The target is a sulfurtransferase from Moraxellaceae, possibly a single domain of the full protein.

Target sequence: MSTPTDSTLSSPNVINAALDQDGHLCDHTIWTPAIAQQLANTLNVDLDTERLAVLQHVRAFFVRFNHAPATRPLIKWLQQTLPDYDISNQKLQQLFNTGLVARHVNRLAGLPKPPNCL

The starting design is a helical minibinder of 73 residues: SALERFIRVAERVLSKRVKSETNVEILTYIYARMFMNDEKDPEIDRLFEETMKEAGLTEEDDENIFFDIFENL

The predicted pose of the binder on its target:
């Protein structure tokens, strides 16, 4: 019996089994940049250094506060931790090709859906 | 917990800016709610606007308050 690897989890069929009904990873600890890119493909986004840095800083919020950030703390945290990136709601919409910033930024960061987020 | 720390810090920050203990409690609750989720509630939004106005706080004060809380977590 073989154990799946990170490359196996990056496969489209295997990654779908690791997602909940809302499309978020069930287990944030398995997250990798490769998994992030697979999730980003659903938004037609190629993760570059800037986009990955954003996702990694959102994960840092989760580590510190033990929950996925809602919209207002998400933007404030990224403005404080990535001051040179000019973070705003509009910037995040552009970076991740979505109007549902809190939902999809947390999704691509491998974090659970924020409560009461569409 | 991070929420308990947030509430403690928020209460401290707000107590320096707001004289009314009732308004400090109301605003602490609302800021903690903003920290935890994106739930839209028109009654909470109205309460926030009314309480900020009663406390003499502006949108600039709101931004500074949220910033101060985050700096002290």

The target's site is largely helical, with aromatic residues (Phe61, Phe65, Trp77), Pro73, basic residues (Arg64, Arg72, Lys76) and neutral polar ones (Thr71, Gln79, Gln80). Its loops add His67, Ala70, Pro115, Asn116 and Cys117.

All structures here, and all verdicts on whether a change helps, harms or preserves binding, are computed rather than measured. Each mutant is made from and compared with the working design, the best so far, which is initially the starting design.

## Mutant 1

What does D38N do in a binder loop?

Prediction: The mutant is expected to be a weaker binder and is set aside. Asparagine keeps aspartate's shape without its charge, but neither design has a reliable placement on the target, so contacts cannot explain the result.

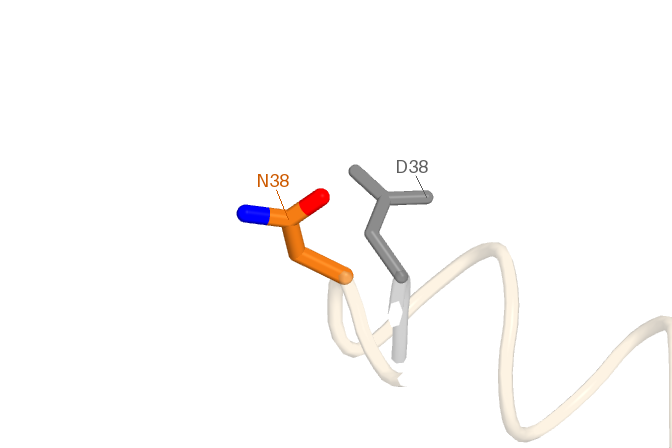
D38N, with the old binder laid onto the new pose, the old side chain gray and the new one orange; target residues, blue in other close-ups, are too distant to draw. These views use one predicted model apiece and draw its polar contacts as dashes; the discussion ignores those that don't recur across predictions.

## Mutant 2

How does A2F + F70V, in the binder's first and fourth helices, fare?

Prediction: Binding is less likely, by the model, and neither change is kept. One helix gains an aromatic ring while the other loses one. With no dependable pose before or after, the two effects cannot be separated.

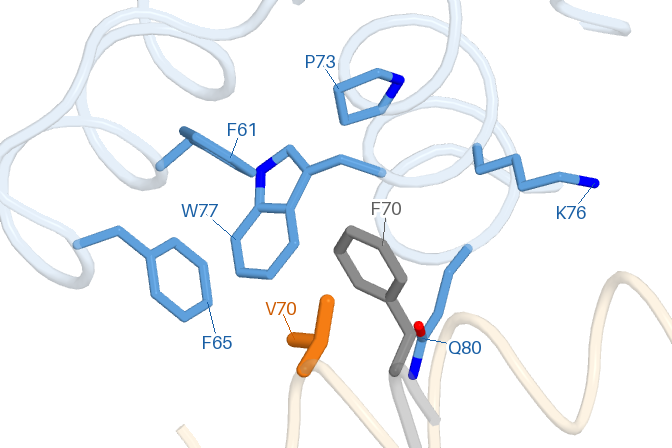
F70V beside the target's Phe61, Phe65, Pro73, Lys76, Trp77 and Gln80.

## Mutant 3

What follows from A2V, at the beginning of the binder's first helix?

Prediction: Expected binding is about the same, so the working design keeps Ala2. Whereas the starting design has no settled placement, Val2 rests against the target's Phe65. This hydrophobic contact brings no clear advantage.

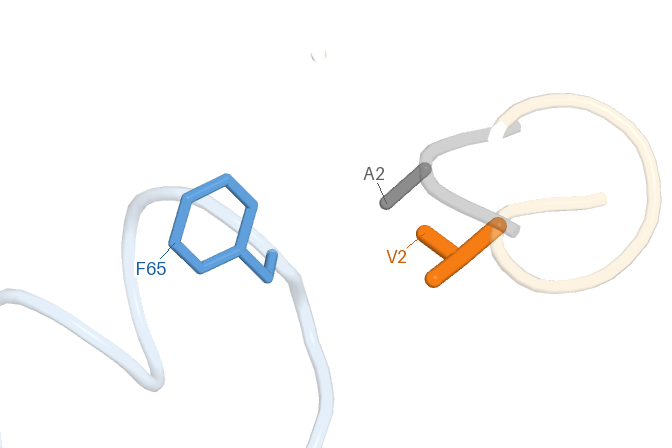
A2V next to the target's Phe65.

## Mutant 4

What happens when the binder's loop takes D38T?

Prediction: A weaker binder is expected, and Asp38 stays. Neither pose is certain enough to interpret. Threonine and asparagine both remove the negative charge, which suggests that the carboxylate may matter.

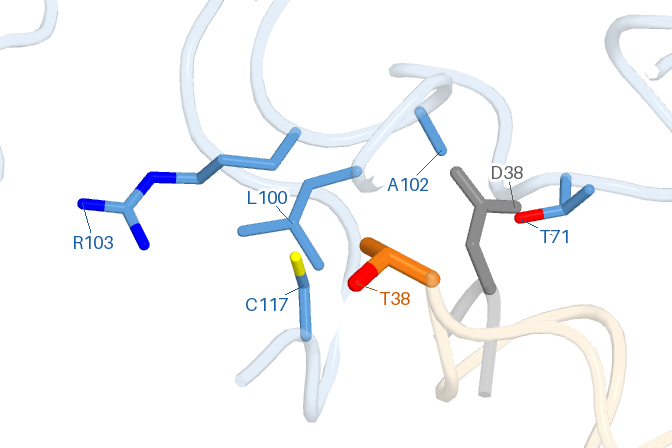
D38T, with the old binder laid onto the new pose, among the target's Thr71, Leu100, Ala102, Arg103 and Cys117.

## Mutant 5

R8K + K40E alters the binder's first helix and a loop. What is the effect?

Prediction: The mutant is about as likely to bind, by the model, and is not carried forward. One change preserves a positive charge and the other reverses one, but the binder's position on the target remains uncertain.

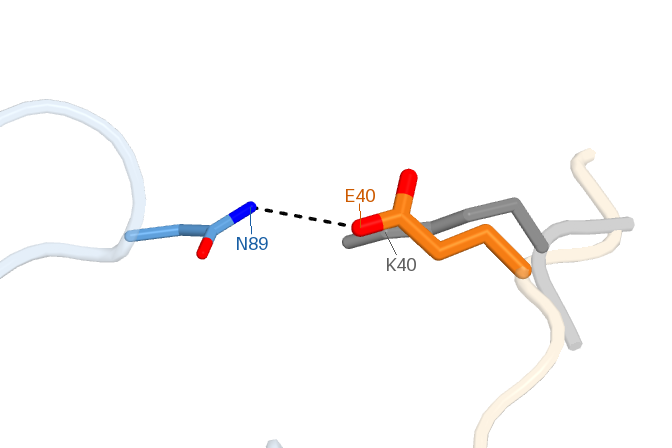
K40E near the target's Asn89, with the old binder laid onto the new pose.

## Mutant 6

How does F66K, in the binder's fourth helix, compare?

Prediction: It is less likely to bind, by the model, and is dropped. No trustworthy contacts are available for either residue, though trading an aromatic ring for a flexible, charged chain may remove useful packing surface.

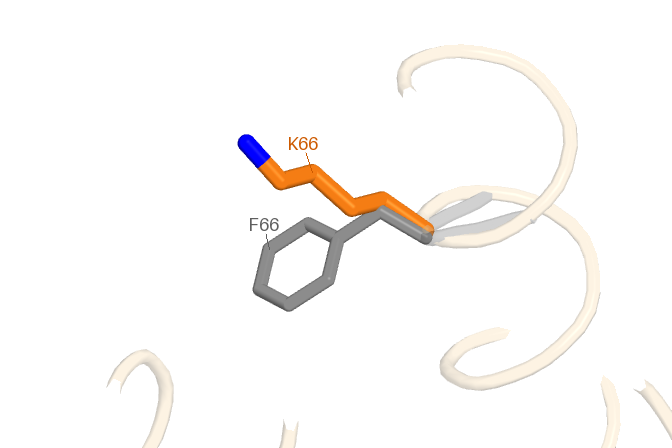
F66K, with the old binder laid onto the new pose and no target residue near enough to draw.

## Mutant 7

What comes of E39S in the binder's loop?

Prediction: This is expected to be a weaker binder, so Glu39 remains. Serine is shorter and uncharged, but neither design docks convincingly, leaving the cause open.

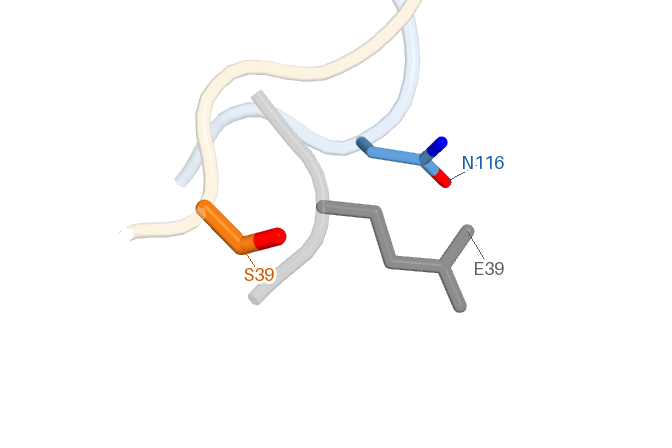
E39S beside the target's Asn116.

## Mutant 8

What does F35V + E71L do in the binder's second and fourth helices?

Prediction: The model makes binding less likely, and the pair is discarded. The binder loses an aromatic ring and a negative charge together, with no reliable pose to show which loss matters.

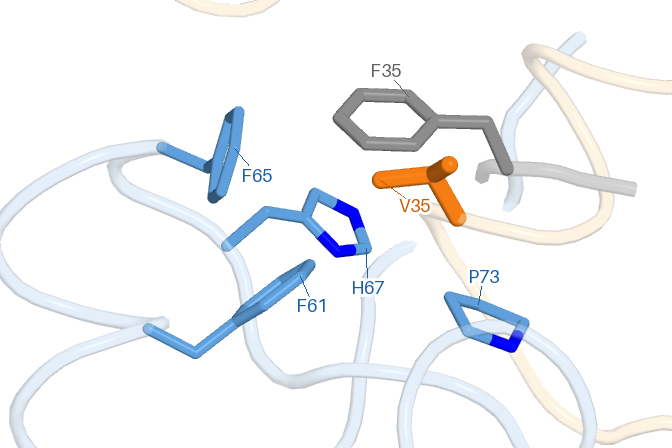
F35V with the target's Phe61, Phe65, His67 and Pro73.

## Mutant 9

How does D38S + F70N, in the binder's loop and fourth helix, turn out?

Prediction: Weaker binding is expected, so the starting design is still the working design. Both positions receive small, neutral polar residues. The result agrees with earlier mutants involving these positions, but the poses are too uncertain to explain it.

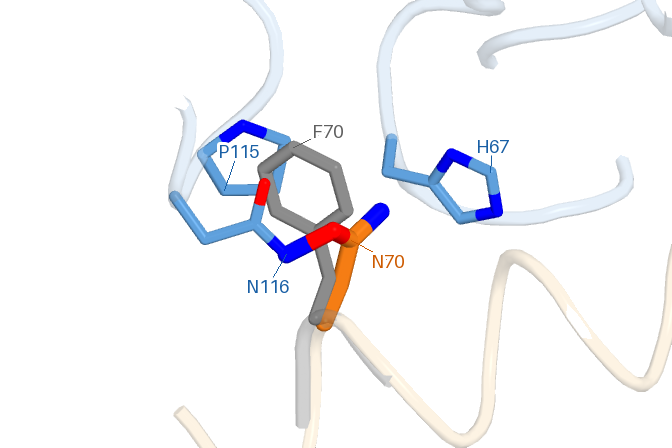
F70N with the target's His67, Pro115 and Asn116, the old binder laid onto the new pose.

## Mutant 10

F66W + E71D places two changes in the binder's fourth helix. What results?

Prediction: The mutant is expected to be a far stronger binder and becomes the working design. Where there was no dependable pose, the binder's Trp66 now lies against the target's Arg72, Pro73 and Lys76, and its Asp71 hydrogen-bonds to the target's Gln80.

Tryptophan's broad ring plausibly suits proline and the long stems of the basic side chains, whose charge could repel the lysine tried earlier. Neither change is tested alone, however, so the credit belongs to the pair.

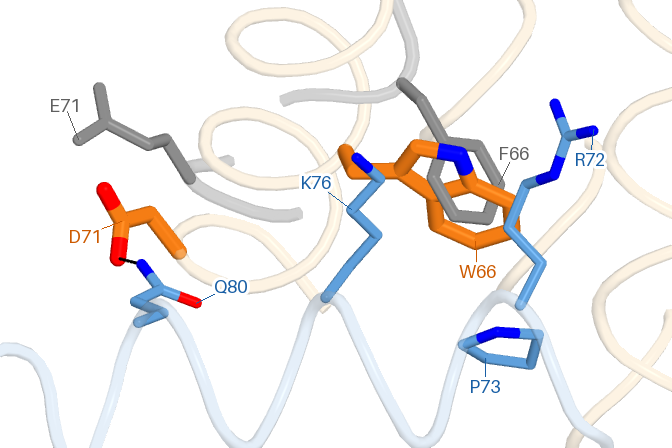
F66W + E71D with the target's Arg72, Pro73, Lys76 and Gln80.

## Mutant 11

What is the effect of E39P in the binder's loop?

Prediction: Binding is far less likely, by the model, and the change is rejected. The binder's Glu39 rests against the target's Asn116, whereas with Pro39 the placement becomes unreliable. Proline restricts the backbone and may distort the loop. Since serine also fared worse, glutamate's reach or charge may count too.

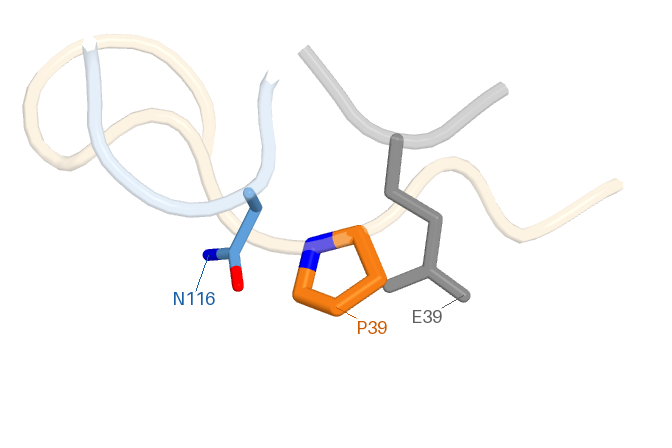
E39P near the target's Asn116.

## Mutant 12

How does D62E, which lengthens an acidic side chain in the binder's fourth helix, fare?

Prediction: The expectation is a weaker binder, so Asp62 is retained. Asp62 forms a salt bridge with the target's Arg72, which Glu62 only grazes. The extra methylene probably carries the charge out of position.

Elsewhere, the binder's Phe70 loses its backbone hydrogen bond to the target's Arg64 and its packing against Gln80. A new backbone hydrogen bond from the binder's Leu73 to that arginine apparently does not compensate.

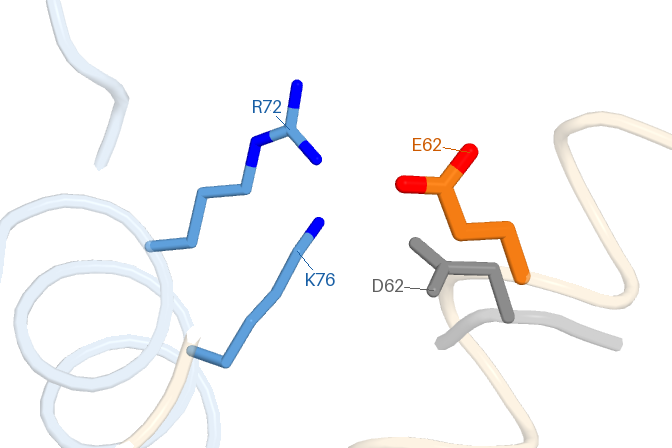
D62E with the target's Arg72 and Lys76.

## Mutant 13

How does E63D, which shortens the neighboring acidic side chain, fare?

Prediction: This mutant is far more likely to bind, by the model, and takes over as the working design. The binder's Glu63 only brushes the target's Lys76 and Gln79, while Asp63 makes a salt bridge with that lysine. The charge is unchanged, so geometry is the likely reason: the shorter, less flexible chain seems to hold its carboxylate where the lysine can meet it.

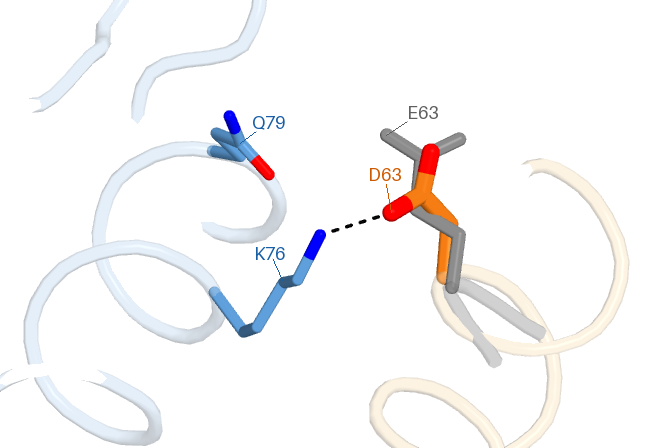
E63D with the target's Lys76 and Gln79.

## Mutant 14

What happens with A2L in the binder's first helix?

Prediction: A stronger binder is expected, and the change joins the working design. Ala2 has no consistent contact with the target, but Leu2 lies against the target's His67. That histidine also gains a hydrogen bond from the backbone of the binder's Met36, while losing its packing with the binder's Phe35.

Leucine may have the reach and shape for His67 that valine, which met the target's Phe65, lacks. The comparison is loose, because valine was tried in an earlier design, and phenylalanine only alongside another change.

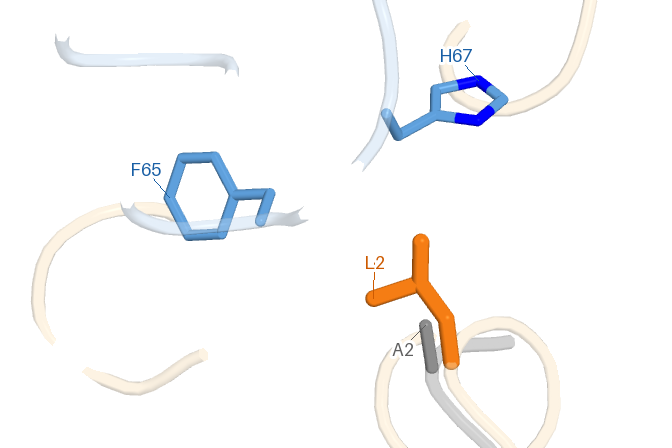
A2L beside the target's Phe65 and His67.

## Mutant 15

What does D38A + F67N do in the binder's loop and fourth helix?

Prediction: The pair is expected to give a far weaker binder and is not kept. The binder's Asp38 nestles against the target's Ala70 and Cys117, hydrogen-bonds to both the side chain and backbone of Thr71, and shares a backbone-to-backbone hydrogen bond with Pro115. Ala38 makes only a glancing contact with the target's Asn116.

The binder's Phe67 lies against the target's Gln79 and Gln80 and hydrogen-bonds to the latter through its backbone; Asn67 keeps only the packing with Gln80. The bond from the binder's Met36 backbone to the target's His67 also disappears. Losing the loop's polar network is a plausible cause, but either change could contribute.

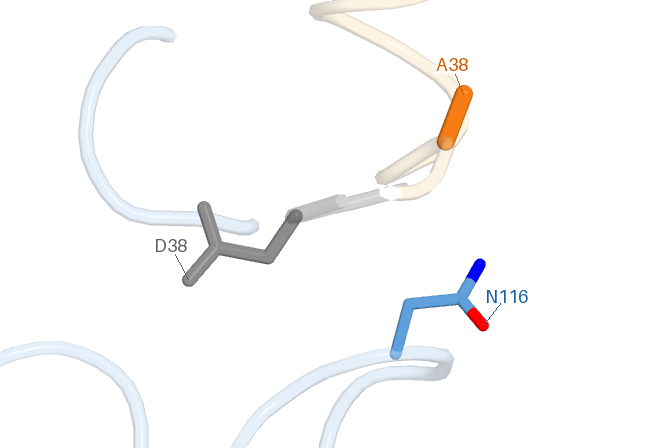
D38A near the target's Asn116.

## Mutant 16

How does M36F, in the binder's second helix, compare?

Prediction: By the model, binding is about equally likely, and Met36 stays. Both side chains rest against the target's His67, though Phe36 lacks the backbone hydrogen bond to it. That histidine also loses its contact with the binder's Leu2 and its bond to the Phe35 backbone. Meanwhile, the binder's Asn37 trades packing against the target's Pro115 for a hydrogen bond to Asn116, which may partly offset these losses.

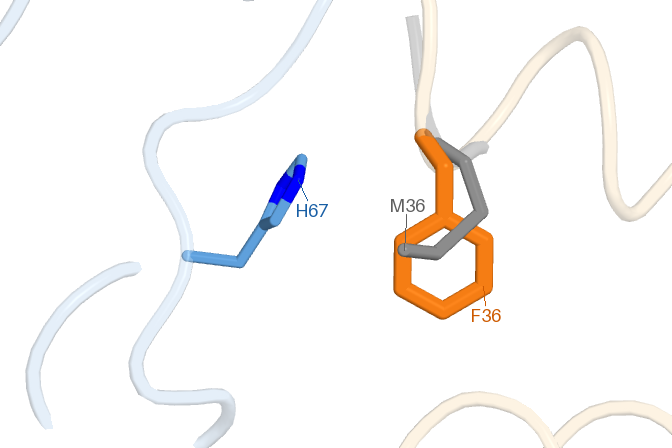
M36F next to the target's His67.

## Mutant 17

What does F35V do on its own in the binder's second helix?

Prediction: The mutant is far less likely to bind, by the model, so Phe35 remains. Its ring lies against the target's Phe61, Phe65 and Pro73, and its backbone hydrogen-bonds to His67. Val35 reaches only the proline.

The binder also loses the Met36 backbone bond to the target's His67, Asn37's packing against the target's Pro115, and Asp62's salt bridge with the target's Arg72. Valine is probably too small to cover this hydrophobic patch, and the wider losses suggest that the ring helps seat the whole binder.

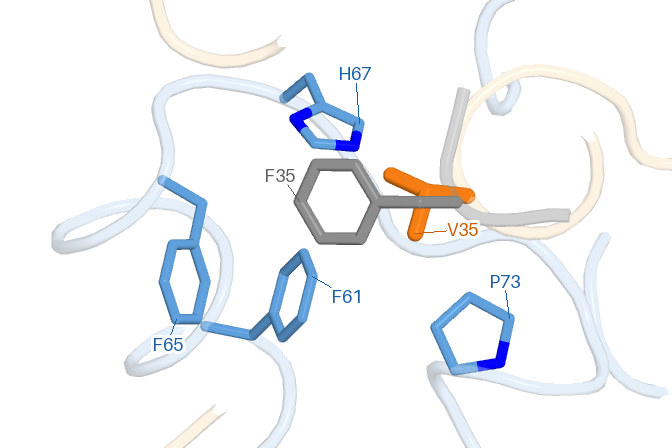
F35V among the target's Phe61, Phe65, His67 and Pro73.

## The final design

The best design overall is mutant 14, which carries A2L + E63D + F66W + E71D. It has a confidently modelled interface and is expected to be a far stronger binder than the starting design.

Final sequence: SLLERFIRVAERVLSKRVKSETNVEILTYIYARMFMNDEKDPEIDRLFEETMKEAGLTEEDDDNIWFDIFDNL

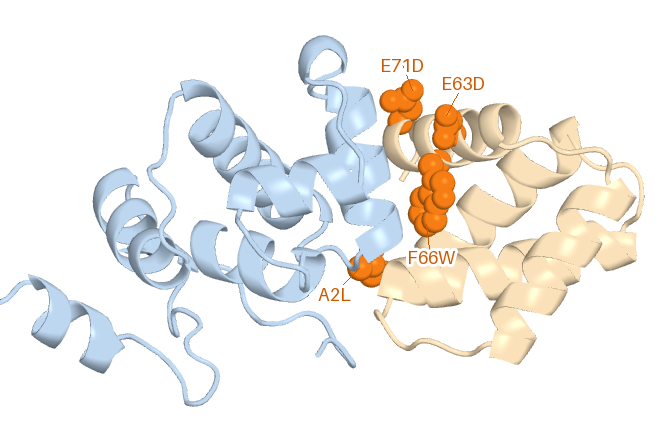
The whole final complex, with the target pale blue, the binder pale orange and the side chains that differ from the start as orange spheres.

## What this target wants

The predictions favor aromatic side chains against the target's helices. The binder's Phe35 and Phe70 both cover the target's Phe61, Phe65 and Pro73, its Trp66 lies along Arg72, Pro73 and Lys76, and its Phe67 meets Gln79 and Gln80. The case for Phe35 is the most direct, since Trp66 arrives with Asp71, and positions 67 and 70 change only in double mutants.

They also favor short acidic side chains: aspartates at binder positions 62 and 63 for the target's Arg72 and Lys76, at 38 for hydrogen bonds to Thr71, and possibly at 71 for Gln80. Leucine at binder position 2 adds packing against the target's His67, where position 36 accepts methionine or phenylalanine.

On the binder, the predictions argue against shrinking the interface aromatics, placing lysine at 66, using glutamate at 62 or 63, removing the carboxylate at 38, and replacing Glu39 with serine or proline.